Designing a minibinder against a Polynucleobacter HicB-like antitoxin

The target is a HicB-like antitoxin domain-containing protein from Polynucleobacter.

Target sequence: MIQYPATLMRDGDYILVTFKDVPEAITFGETEKDALEKAVEALETALSFYVEANKDFPRPSIMTSGEKMVCVLETNIYSIRQAQNSS

Starting binder sequence: MKSRNKTLKEALKEAIESYKEFVEDSENPDAIVEHLEKKIKLVKEVVDLTKEEKEEFESLLEEFREIAKKKKS

The predicted pose of the binder on its target:
């Protein structure tokens, strides 16, 4: 299990989710619950790009005030990579 | 206005630009380009972008498509 701090920001009708350690995982949701669900998927997908490029995962920063920790399972990341390689 | 955080559009641009290294380095660049295409489509729907900003993001996407195409040659 790996965790990264996320910032949720309201932007009009949507909530933007950003990860200071994983910029590739930026995403949006219509509600906080929807945004966090999409953030898990976006983080898994972004980290699969690191695996495919033979890069170490970014080191998680310490959570600061106003951030939320988003947890992902490494098995889910590798499952995304396996599916993409099979085409 | 505080300059503590990047603007939304600045954060989006940086995120999209960060994909270039992955397209160049990945064993499966087409999957990365496909994912980015969906993300740009979503950004265009949810963020009130100017015409110039939309064209900028589409131009980046096309650049990444060309990089992926060259890797497969």
């Amino acid at each position: 299990m790996i965790q990264y701090p996320a910032t949720l920001m309201r932007d009009g009708d949507y909530i933007l989710v950003t990860f200071k350690d994983v910029p590739e995982a930026i995403t949006f949701g219509e509600t906080e619950k929807d945004a966090l669900e999409k953030a898990v998927e976006a983080l898994e997908t972004a980290l699969s790009f690191y695996v495919e490029a033979n890069k170490d995962f970014p080191r998680p920063s310490i959570m600061t005030s106003g951030e939320k920790m988003v947890c992902v399972l490494e098995t889910n990341i590798y499952s995304i990579r396996q599916a993409q390689n099979s085409s | 206005m505080k300059s503590r955080n990047k603007t939304l559009k600045e954060a989006l641009k940086e995120a999209i630009e960060s994909y270039k290294e992955f397209v160049e380095d990945s064993e499966n660049p087409d999957a990365i380009v496909e994912h980015l295409e969906k993300k740009i489509k979503l950004v265009k729907e949810v963020v009130d972008l100017t015409k110039e900003e939309k064209e900028e993001f589409e131009s980046l996407l096309e650049e990444f498509r060309e990089i992926a195409k060259k890797k497969k040659s």

Every structure and binding effect described here is a computed prediction, not a measurement.

1. Where does a variant with A15V, E21M and F22Y land relative to the starting design? Far below it in predicted binding, so the start is kept. In the binder's first helix, A15 originally rests against target I26, E21 grazes target K55, and F22 lies among target E24, F49, Y50, A53 and K55. The variant cannot be placed reliably on the target. Crowding at position 15 or 22 is plausible, but no single replacement can be blamed.

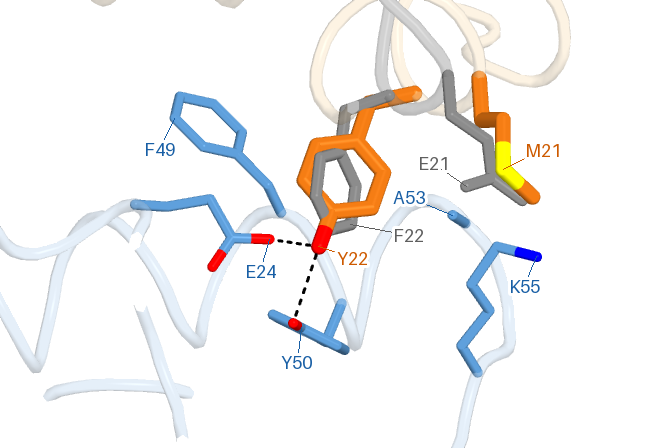
F22Y and E21M near target E24, F49, Y50, A53 and K55, with old side chains gray, new ones orange and target residues blue. Throughout, dashed lines are the polar contacts of just the one model drawn; the description keeps to bonds found in a majority of the models.

2. Is S18A expected to enhance or reduce affinity? It is expected to enhance it, and this variant becomes the best design so far. In the first helix, binder S18 touches and hydrogen-bonds to target E24. Alanine gives up the bond but fits against both target P23 and E24, suggesting that a small nonpolar group suits this spot. Contacts also shift farther away: binder N5 and K6 reach target M9, binder L8 trades packing against target D11 and L16 for a backbone hydrogen bond to D11, and binder L12 leaves target F28.

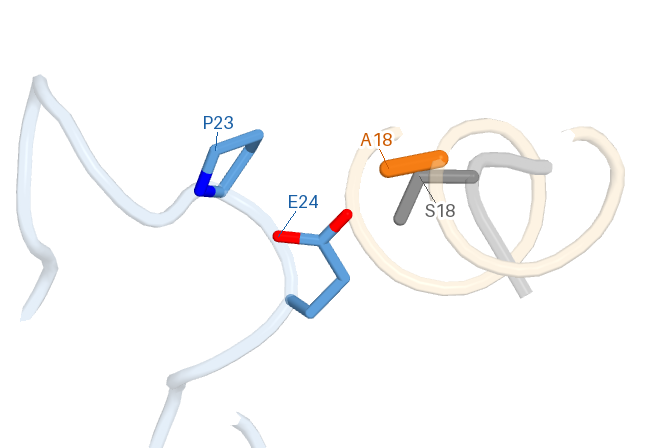
S18A beside target P23 and E24.

3. Is Y19D worth making? Probably not; binding is predicted to fall sharply, and tyrosine stays. Binder Y19, in the first helix, leans against target E24 and F49, whereas the aspartate variant has no dependable bound arrangement. The likely cost is removing a ring from F49 while putting a negative charge near the acidic E24.

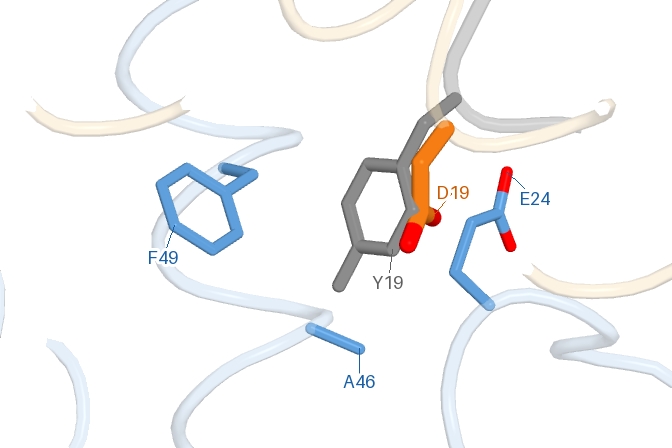
Y19D laid onto the earlier design's pose, with target E24, A46 and F49.

4. Where do L12M, A15I and D25L together land relative to the best design so far? Far below it in predicted binding, and all three are dropped. Beforehand, these first-helix residues all meet the target: L12 touches I26, A15 touches E24 and I26, and D25 touches A53 and forms a salt bridge with K55. Afterward, no trustworthy complex emerges. Isoleucine may be too bulky and leucine cannot form the salt bridge, but this step does not separate the effects.

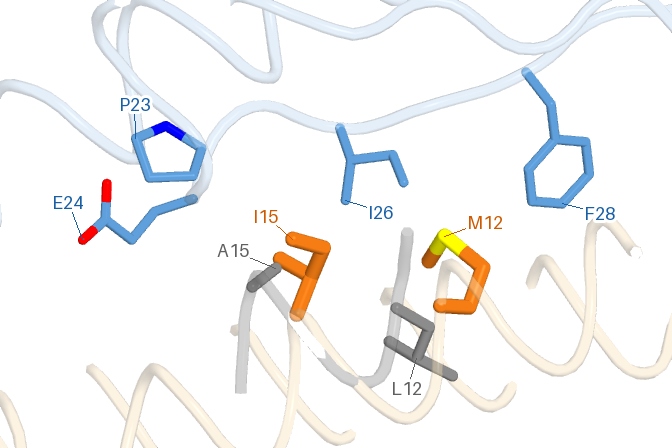
A15I and L12M with target P23, E24, I26 and F28.

5. Is the combination of L8I, E27D and K39L expected to raise or lower affinity? It is expected to raise it, and all three are carried forward. In the first helix, binder I8 keeps leucine's backbone hydrogen bond to target D11 and its contact with F28, and adds packing against target D11, Y14 and L16. In the second helix, K39L exchanges a hydrogen bond to the backbone of target I26 for nonpolar contact with that residue. Binder loop residue E27 has a backbone hydrogen bond with target E52 and a salt bridge with target R81, while D27 only brushes E52 in this model. Better hydrophobic packing may outweigh the lost polar bonds, though the credit belongs to the set.

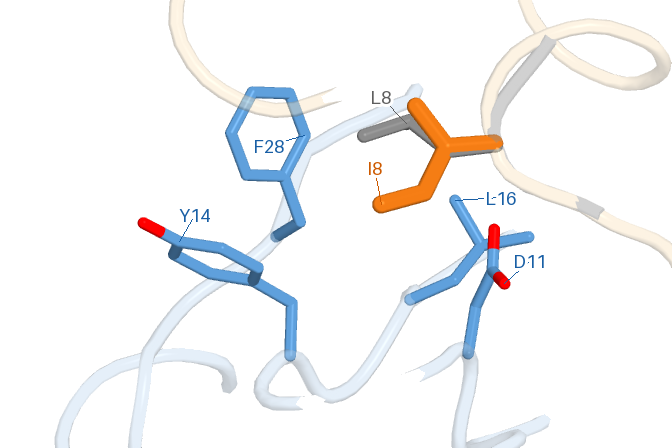
L8I among target D11, Y14, L16 and F28.

6. Is A15S worth adopting? Not for binding; little change is expected, so alanine stays. Serine keeps alanine's contacts with target E24 and I26 and adds a hydrogen bond to the E24 backbone. Binder Y19 loses its own bond to that backbone, so the two changes may cancel.

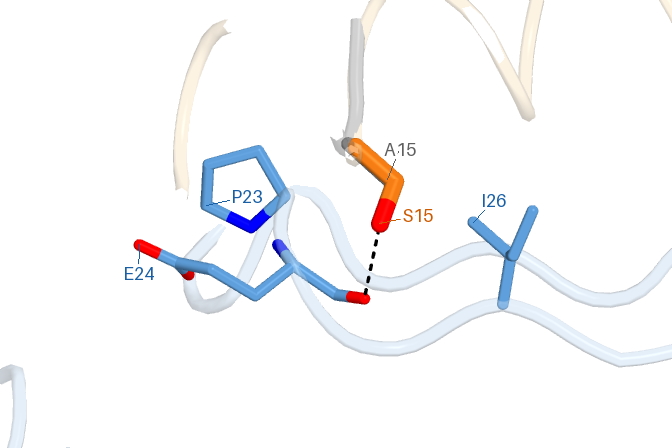
A15S beside target P23, E24 and I26.

7. Where does S26G stand against the best design so far? It is on par in predicted binding and is not kept. This binder loop position only skims target E52 and A53 as either serine or glycine, so its side chain probably contributes little.

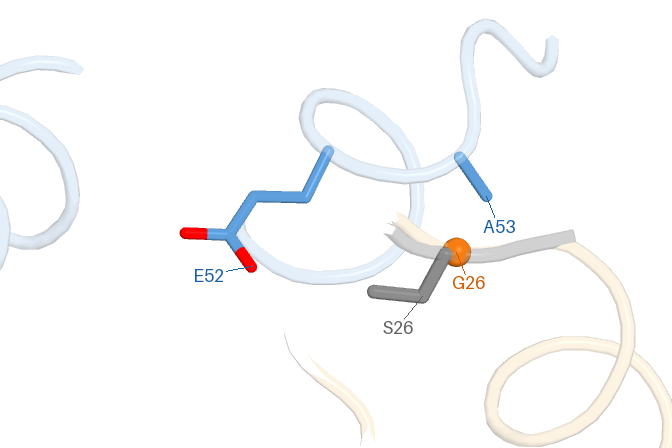
S26G near target E52 and A53.

8. Should A15N be expected to strengthen or weaken binding? It is expected to weaken it greatly, and alanine remains. Binder A15 sits against target E24 and I26, and with asparagine the binder's placement becomes uncertain. Since serine is tolerated, size is a likelier cause than polarity alone. That would also fit the losses in the combinations containing valine or isoleucine here.

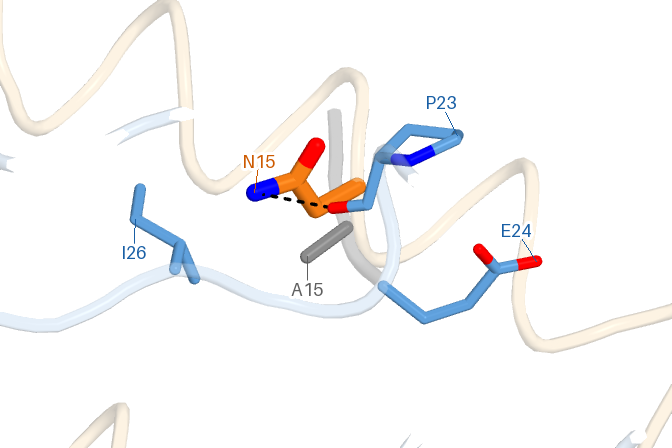
A15N with target P23, E24 and I26.

9. Would F22L be worth it? Probably, yes. A gain in binding is predicted, and the replacement joins the best design so far. Leucine retains phenylalanine's contacts with target E24, Y50 and K55, though not with F49. Meanwhile binder D25 settles against target K55, and binder L42 against target F28. A smaller hydrophobic side chain may let the helices seat more closely.

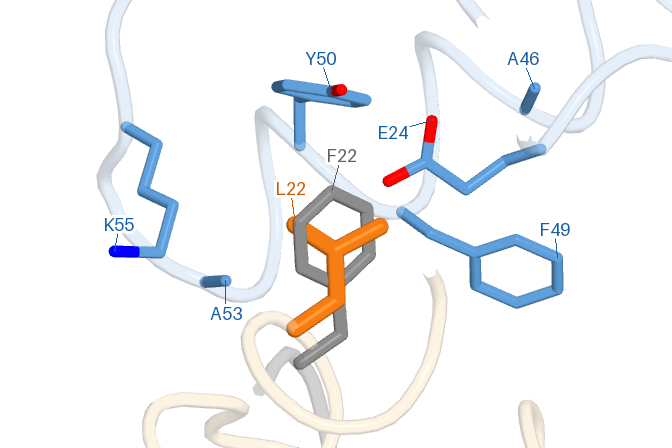
F22L among target E24, A46, F49, Y50, A53 and K55.

10. Where does Y19H land relative to the best design so far? About level in modelled binding, so tyrosine is retained. Histidine touches the same target residues, E24 and F49, suggesting that a smaller ring can do the job. New contacts from binder L22 to target F49 and from binder H35 to target T45 bring no evident benefit.

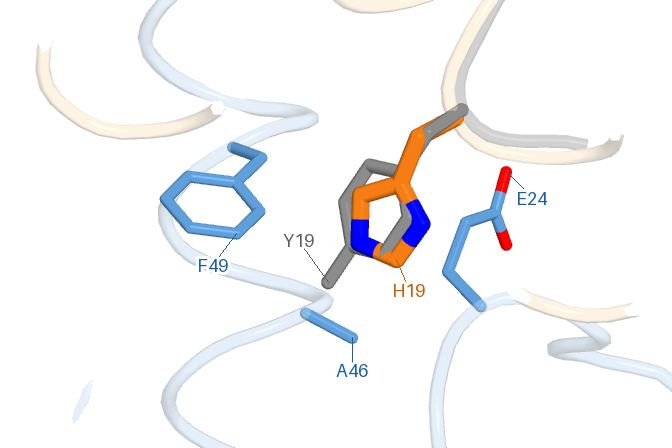
Y19H beside target E24, A46 and F49.

11. Is Y19R expected to be affinity-enhancing or affinity-reducing? It is expected to be reducing and is set aside. Arginine touches target E24 and hydrogen-bonds to its backbone, and binder H35 reaches target T45, but tyrosine's contact with target F49 is gone. A ring against F49 seems to matter more than a positive charge near E24.

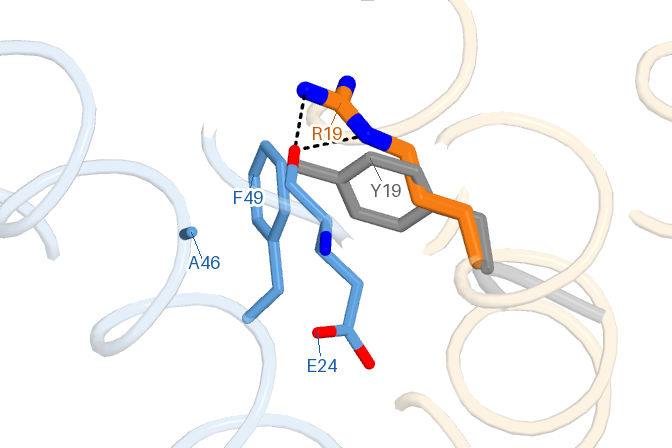
Y19R with target E24, A46 and F49.

12. Is S59A worth including? Not for binding, which is predicted to stay about the same, so serine is kept. Position 59 lies in the binder's third helix, and neither side chain makes lasting contact with the target, which probably explains the indifference.

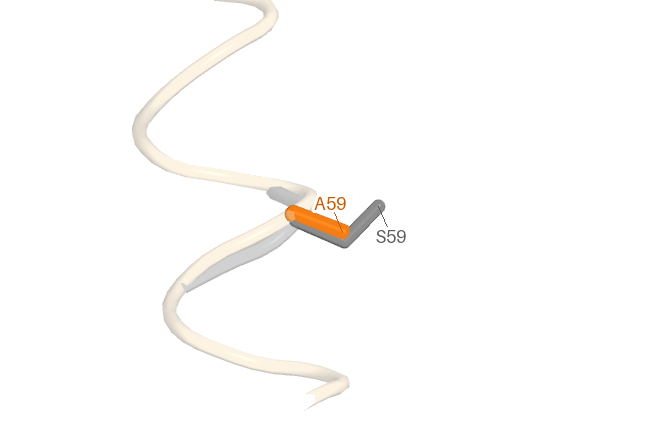
S59A, with no target residue close enough to be drawn.

13. Where does a variant with K6H, N28H and V43Y stand against the best design so far? Far below it in predicted binding, and none is kept. In the binder's opening loop, K6 lies against target M9 and L16, while H6 merely grazes target D11. In the loop after the first helix, H28 keeps asparagine's contact with target E52 and adds a hydrogen bond to target N85. In the second helix, Y43 keeps valine's contact with target F28 and adds I26. Binder T7 and L22 gain contacts too, but binder N5 leaves target M9, and binder I8 leaves target Y14 and F28. Disrupted packing around I8 may be the cost, although the responsible replacement is unknown.

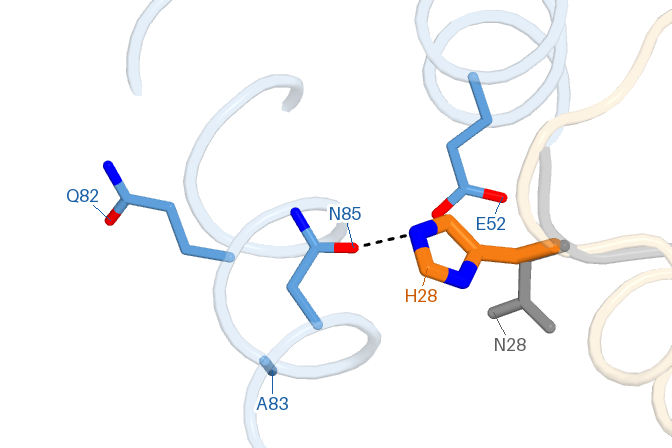
N28H near target E52, Q82, A83 and N85.

14. With L22 now in the binder, is A15S expected to enhance or reduce affinity? It is expected to do neither, and alanine again stays. Serine preserves the contacts with target E24 and I26 and bonds to the E24 backbone. No other bond is lost this time, so perhaps the new one only repays the cost of taking a hydroxyl out of water.

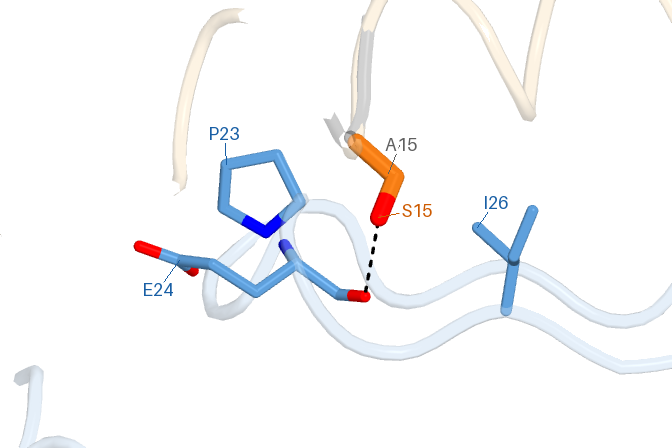
A15S next to target P23, E24 and I26.

15. Is Y19F a worthwhile replacement? Not for binding; no real change is expected, and tyrosine stays. Phenylalanine meets target E24 and F49 just as tyrosine does, which implies that the ring does the work and the hydroxyl is dispensable.

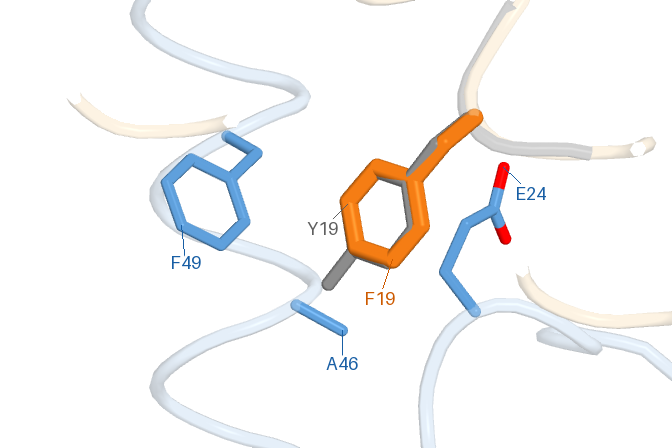
Y19F beside target E24, A46 and F49.

16. Where do N5H, T7P and Y19H together land relative to the best design so far? Below it in predicted binding, so they are dropped. In the binder's opening loop, H5 loses asparagine's contact with target M9, P7 touches M9 as well as threonine's partner D11, and the unchanged K6 leaves target L16. Binder H19 still meets target E24 and F49, with the same neighboring gains as in step 10. Because Y19H alone is neutral, the loss probably involves one or both loop replacements.

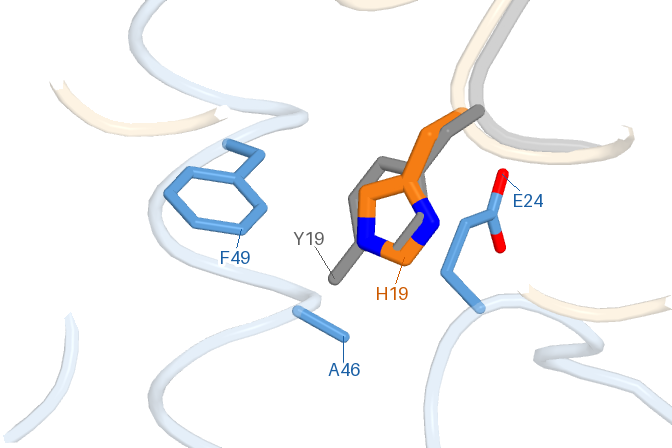
Y19H near target E24, A46 and F49.

The best design overall comes from step 9 and carries L8I, S18A, F22L, E27D and K39L. It is predicted to bind far better than the start, and its interface is modelled with confidence.

Final binder sequence: MKSRNKTIKEALKEAIEAYKELVEDSDNPDAIVEHLEKLIKLVKEVVDLTKEEKEEFESLLEEFREIAKKKKS

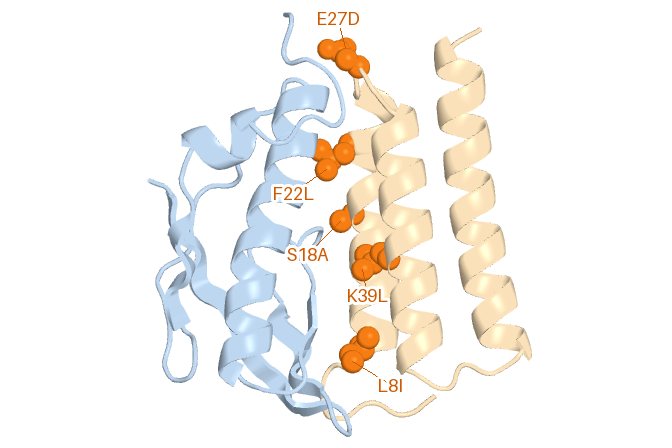
The whole final complex, with the target pale blue, the binder pale orange and side chains that differ from the start as orange spheres.

Against this target, the predictions favor a largely nonpolar face built from two helices. At one end, binder I8 covers target D11, Y14, L16 and F28, with binder L42, V43 and V46 also gathered around F28. Binder A11, L12, A15 and L39 surround target I26, though I8 and L39 are supported only as a set with D27. Beside target E24, the predictions favor small residues: alanine or serine at binder position 15, and alanine over serine at 18. Position 19 does best with a ring against target F49, whether tyrosine, phenylalanine or histidine, and leucine is preferred to phenylalanine at 22. At the polar edge of the final model, binder E21 and D25 form salt bridges with target K55, and binder D27 does make a backbone hydrogen bond with target E52.

The predictions argue against side chains larger than serine at binder position 15 and against aspartate or arginine at 19. Less certainly, they discourage disturbing the binder's opening loop where it meets target M9 and L16. An added hydrogen bond is not enough to improve predicted binding in these steps, and the gains come with well-fitting nonpolar side chains.